# Shaping a nanobody to a glycerol operon regulator

A proline sits in a short loop between two strands, with glutamates nearby and helices alongside. This is the site the nanobody addresses on the glycerol operon regulatory protein of Nonomuraea, shown here as what may be a single domain.

Target: MSHVQSVSKAACVLRTLAGTQRPLSVRELAGRTGIPRSTVHALCTTMCHEGLVEAEPGEGYRLGTLGRRLTPR

Starting nanobody: QVQLQESGGGLVQAGGSLRLSCAASGRTSGIIIVGWFRQAPGKEREFVAAISWSSGRTKYVDSVKGRFTISRDNSKNTVYLEMNSLKPEDTAVYYCGAIDAAYYTDNWREGFVYWGQGTQVTVSS

The predicted pose of the binder on its target:
Amino acid sequence: MSHVQSVSKAACVLRTLAGTQRPLSVRELAGRTGIPRSTVHALCTTMCHEGLVEAEPGEGYRLGTLGRRLTPR
Amino acid sequence: QVQLQESGGGLVQAGGSLRLSCAASGRTSGIIIVGWFRQAPGKEREFVAAISWSSGRTKYVDSVKGRFTISRDNSKNTVYLEMNSLKPEDTAVYYCGAIDAAYYTDNWREGFVYWGQGTQVTVSS
Repeated sequence: MSHVQSVSKAACVLRTLAGTQRPLSVRELAGRTGIPRSTVHALCTTMCHEGLVEAEPGEGYRLGTLGRRLTPR
Repeated sequence: QVQLQESGGGLVQAGGSLRLSCAASGRTSGIIIVGWFRQAPGKEREFVAAISWSSGRTKYVDSVKGRFTISRDNSKNTVYLEMNSLKPEDTAVYYCGAIDAAYYTDNWREGFVYWGQGTQVTVSS
């Protein structure tokens, strides 16, 4: 069975964001997911380019437009 | 690879208004946050306001809340700072800065890696 760890980690970050009403910092995301901060940063950078997350001034990341469509809550 | 150009500065009487513009050009696809900073003579550059490019959410320093409004026009790659009820202590060089997503970390202000040349705002008493 093939398992792509980066997809699983991105999904973990997205689920964590979907479960909160506020933006989360990279540090908070790393703490909640157990994913190293450098990996969370890289995942969020990529997901921001893809519209899955959005950066907020001084607040970290939240679900972006595409992320909200995929996780309607 | 990103150029930021400020405009709209000038001399205005206390109580007056100005609108600053910051036009972004070049490889802007990585830009996620644009903000305004200011630096008075002999002082450190201080944060004024920032806006998320995609969401439009804003952040202000307390001293300008209710007087300044940051906004964006994504079709023109431009961010505006509408400054009302200006005071002599608002006198400064105003700089536009931008955060690339690759530099957006927990110390978010360190992510401002692109800067304009600045525009002078002078508020006379």

All structures and binding effects here come from computation, not experiment. Numbering runs sequentially along each chain, without an antibody scheme. Every mutation is in the binder, and each trial builds on the current lead and is compared with it.

## Contacts with the target's charged residues

What do I33->T in CDR1, S52->K in CDR2 and D106->H in CDR3 do together? The variant is expected to be a much weaker binder, and no reliable pose emerges. In the starting design, I33 rests on target P57 and S52 hydrogen-bonds to target A55's backbone. D106 bonds to the backbone of target V26 and R27 and forms a salt bridge with target R37. Removing that acid beside arginines is plausibly costly, but any of the three mutations could be responsible.

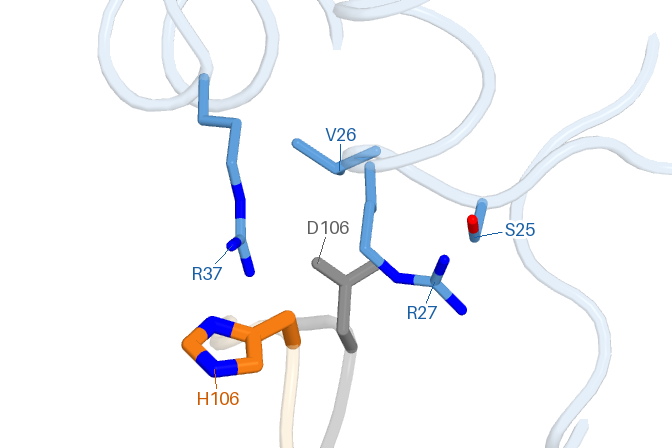
D106->H overlaid on the earlier pose near target V26, R27 and R37, with the old side chain gray, the new one orange and target residues blue. Only one of the repeated predictions is pictured each time, with dashes for its possible hydrogen bonds; the description keeps to bonds found in a majority of the models.

How about I33->Q, with S55->V and R57->K in CDR2? This too is expected to be a far weaker binder, with no dependable pose. Binder S55 and R57 hold target E56 by a hydrogen bond and a salt bridge. Lysine keeps the charge, but valine has no hydroxyl to offer, and glutamine puts a polar group where isoleucine meets the target's proline.

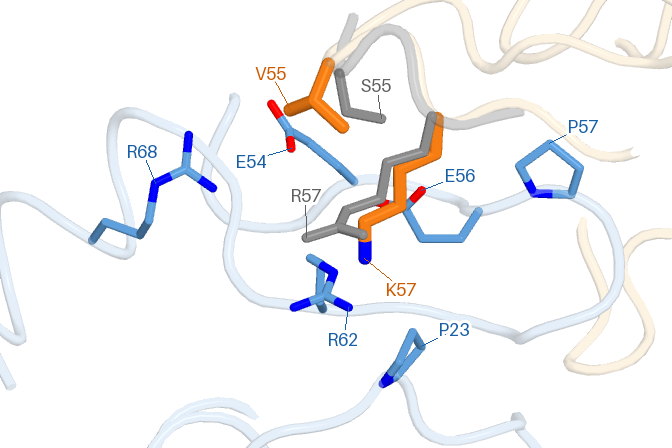
R57->K and S55->V overlaid on the earlier pose near target E54, E56 and R62.

## CDR3 against the helix

What does A101->V in CDR3 do alone? It is expected to make a stronger binder, and it becomes the current lead. The alanine's contact is a backbone hydrogen bond to target T45, whereas valine packs against target T45, C48 and H49. Its branched, nonpolar side chain appears to cover a helical surface that alanine is too short to reach.

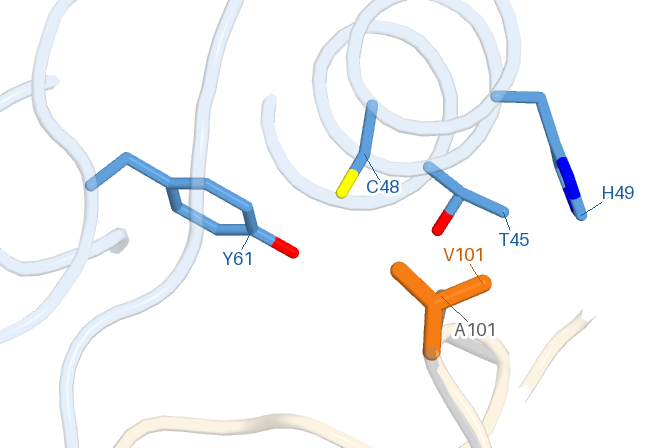
A101->V beside target T45, C48, H49 and Y61.

What if V101->A is combined with Y103->S and F112->Y, all in CDR3? A much weaker binder is expected, and the model finds no settled pose. The reversal gives up valine's packing, yet the starting design docks with alanine there. Binder Y103 and F112 make no lasting target contact, so they may matter by supporting the loop's shape.

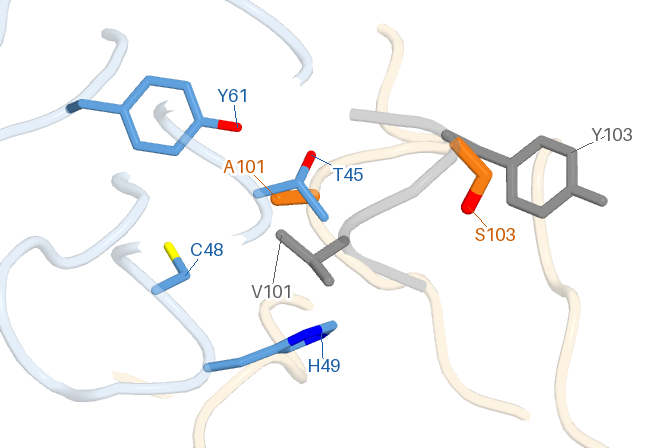
V101->A and Y103->S near target T45, C48 and H49.

How do S54->H and K59->A in CDR2 fare with A102->N in CDR3? The variant is expected to be a far weaker binder. Histidine still lies against target E54 and asparagine keeps the backbone bond to target H41, but alanine only grazes target P57, where lysine packs. Binder R57 also leaves target R62, and binder Y104 loses its backbone bond to target H41. The trial cannot apportion the cost.

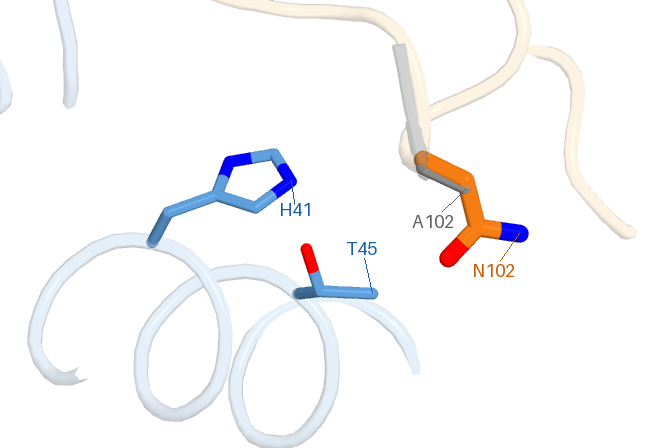
A102->N beside target H41 and T45.

## The rim of the interface

Does the charge reversal R109->E in CDR3 matter? Yes, it is expected to give a much weaker binder. Neither side chain steadily touches the target, but the pose shifts. Binder I32 and I33 leave target A55, and binder A50 leaves target P57. Instead, binder R27 pairs with target E50, binder S29 bonds to target H49's backbone, and binder S52 meets target P57. The contacts do not reveal why it moves.

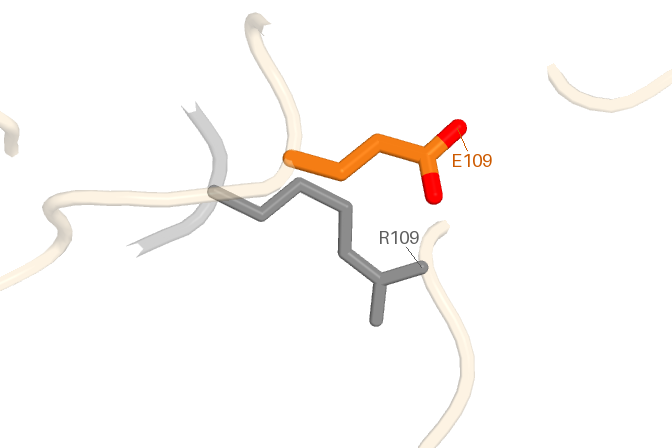
R109->E, with the old binder overlaid on the new pose and no target residue near enough to draw.

And S54->P in CDR2? The expectation is a weaker binder. Proline packs against target E54 as serine does, but binder I32 loses touch with target A55. The ring restricts the backbone and cannot donate a hydrogen bond, which may suit this polar edge poorly.

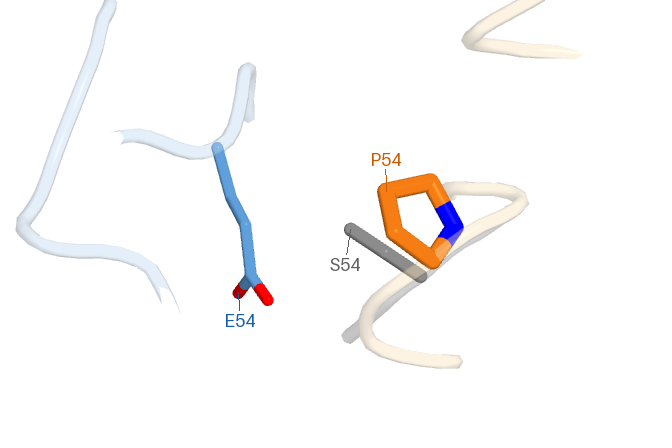
S54->P beside target E54.

## Around the target's proline loop

What follows from Y104->S in CDR3? This variant is expected to be a far weaker binder and lacks a credible pose. The tyrosine lies against target A55, G60 and Y61 and hydrogen-bonds to the backbone of target E56 and G60. Serine keeps a hydroxyl, but probably can neither fill the space nor reach those partners.

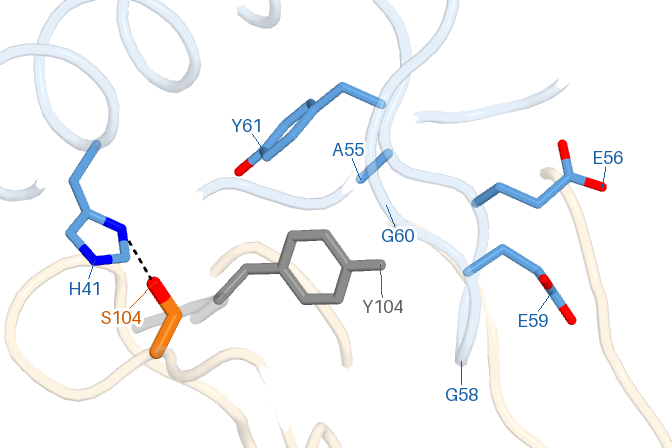
Y104->S near target H41, A55, E56, G60 and Y61.

What about Y104->F? It is expected to be a weaker binder, though the drop is smaller than with serine. The ring keeps its packing, and binder K59 gains contact with target G58. However, the bonds to target E56 and G60 vanish, along with the backbone bond to target H41. The two trials suggest that the ring seats this residue and the hydroxyl secures it.

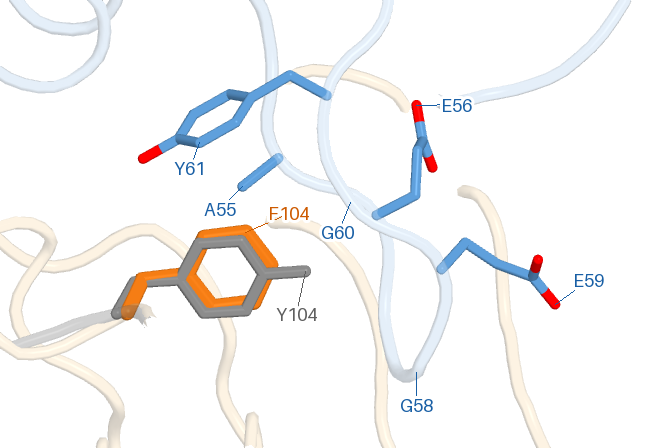
Y104->F near target A55, E56, G60 and Y61.

How does the lead respond to A50->R and S52->G in CDR2, plus V101->L? A much weaker binder is expected, with no convincing pose. Arginine may crowd target P57, against which the small A50 sits. Glycine lacks the hydroxyl with which S52 could reach target A55's backbone, and leucine may fit the helix less neatly than valine. None is tested alone.

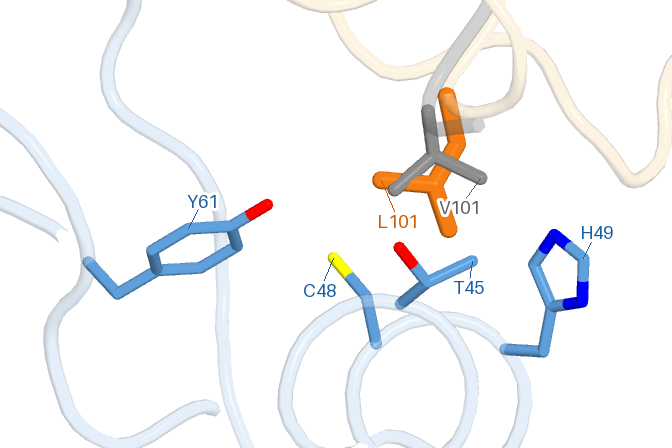
V101->L near target T45, C48 and H49.

What happens with I33->F, S55->F and Y104->L? The result is expected to be a far weaker binder, and its placement is unresolved. Binder I33 now lies against both A55 and P57 of the target, where a ring may be too bulky. Phenylalanine cannot replace S55's bond to target E56, and leucine has neither the ring nor the hydroxyl of Y104.

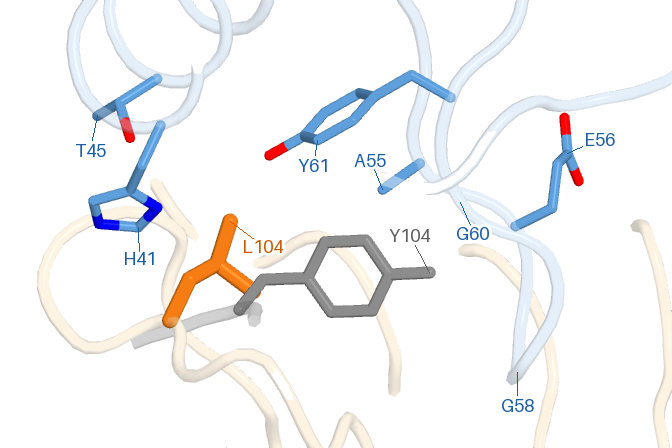
Y104->L overlaid on the earlier pose near target A55, E56, G60 and Y61.

What is the effect of W108->V in CDR3? It is expected to leave a much weaker binder. Tryptophan covers target P57 and G58, while valine reaches only G58. Binder Y104 also loses its backbone bond to target H41, and binder D106 its bond to target V26. Aromatic faces pair well with proline, and this one may also brace the rest of CDR3.

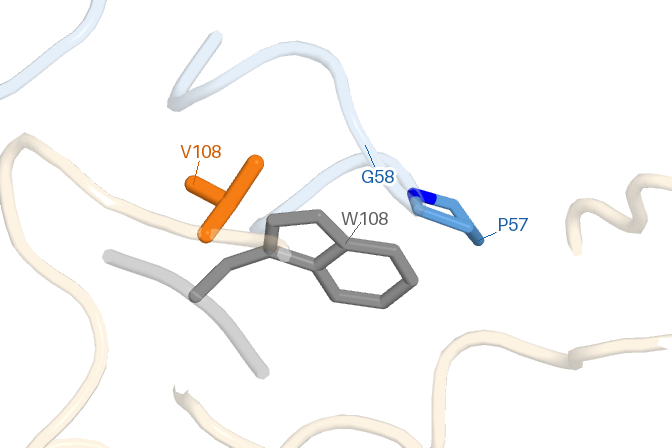
W108->V beside target P57 and G58.

What do I33->A, V101->A and W108->F do jointly? Once more the variant is expected to be a far weaker binder, without a trustworthy pose. Smaller side chains now face target A55, P57 and the helix, probably thinning the packing in several places. Whether phenylalanine alone could stand in for tryptophan remains open.

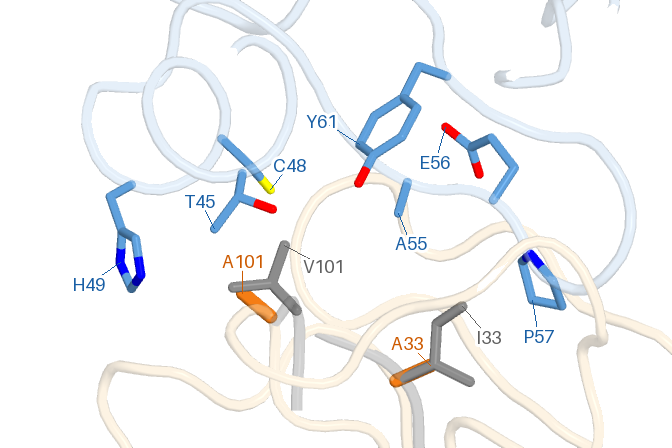
V101->A and I33->A overlaid on the earlier pose near target T45, C48, A55 and P57.

## The strands and their surroundings

How do R57->H and T58->A in CDR2 fare with D100->E in CDR3? Together they are expected to make a stronger binder, and all three pass into the current lead. Histidine hydrogen-bonds to target E56 in place of the salt bridge, and no longer holds a full positive charge beside target R62. Binder S54 gains a hydrogen bond to target E54. Binder E100 just brushes target H49, and position 58 has no steady contact before or after. No single mutation can take the credit.

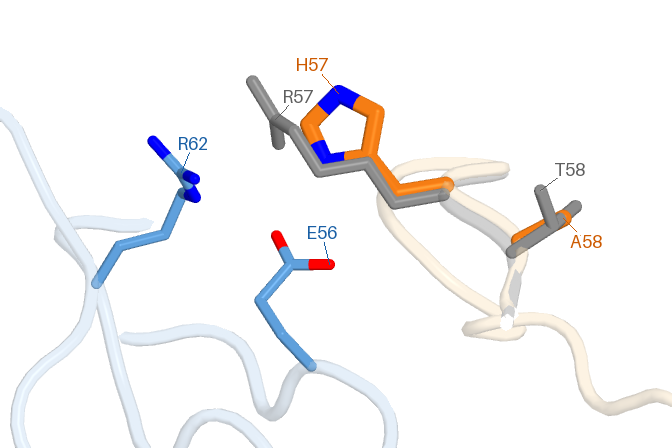
R57->H and T58->A near target E56 and R62.

What about T28->I and I32->V in CDR1, with R109->E? This combination is expected to be a stronger binder and becomes the current lead. Valine keeps isoleucine's packing on target A55, and binder H57 now rests against target R62. Positions 28 and 109 stay clear of steady contact, so the contacts explain little. R109->E is unfavorable alone in an earlier lead, which suggests that its effect depends on the surrounding sequence.

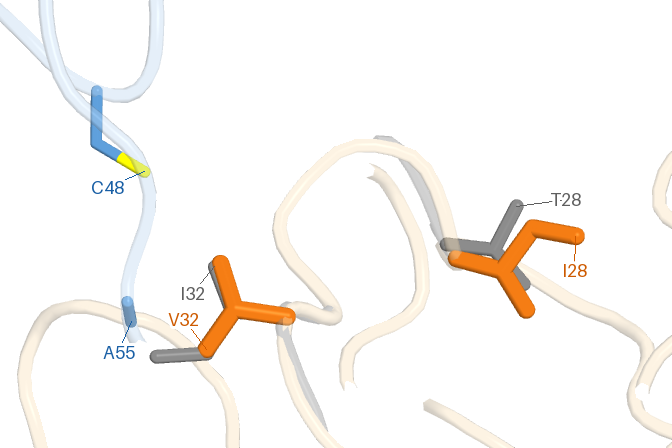
I32->V and T28->I near target C48 and A55.

What does the reversal H57->R do here? The variant is expected to bind about as well, so the lead keeps histidine. Arginine packs against target E56 and R62 too, but loses the hydrogen bond to E56 and brings like charges together at R62. The tie cautions against crediting the earlier gain to histidine alone.

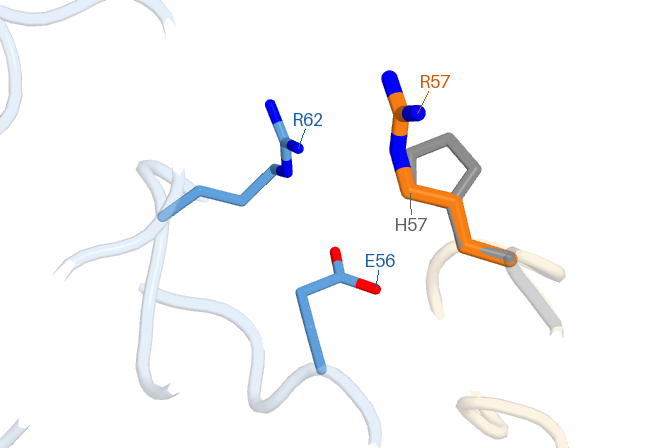
H57->R beside target E56 and R62.

## The interface as a whole

The best design carries T28->I, I32->V, R57->H, T58->A, D100->E, A101->V and R109->E. It is expected to be a much stronger binder than the start, and its interface is predicted with confidence.

Final nanobody: QVQLQESGGGLVQAGGSLRLSCAASGRISGIVIVGWFRQAPGKEREFVAAISWSSGHAKYVDSVKGRFTISRDNSKNTVYLEMNSLKPEDTAVYYCGAIEVAYYTDNWEEGFVYWGQGTQVTVSS

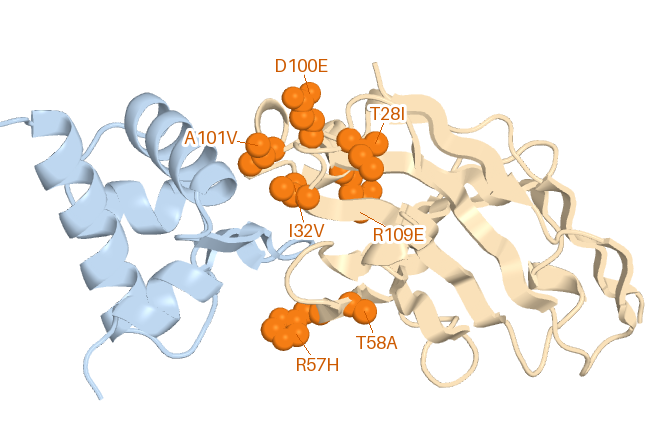
The final complex, with the target pale blue, the binder pale orange and side chains that differ from the start as orange spheres.

The predictions favor a binder that surrounds target P57 with I33, A50, K59 and a broad aromatic at 108. They favor tyrosine at binder 104, with its ring against target A55, G60 and Y61 and its hydroxyl available to the loop's backbone. On the helix, valine at binder 101 is preferred to alanine.

The favored design also keeps small hydroxyl side chains at binder 52, 54 and 55 for the target's A55 backbone, E54 and E56. Binder D106 bonds to the backbone of target V26 and R27, and binder 57 accepts histidine or arginine. Support for serine at 52 and 55, and for D106, comes only from combined mutations and modelled contacts.

The predictions argue against shrinking Y104 or W108, removing the tyrosine's hydroxyl, or placing proline at binder 54. They also warn against assuming that a residue without target contact, such as binder 109, can be changed freely.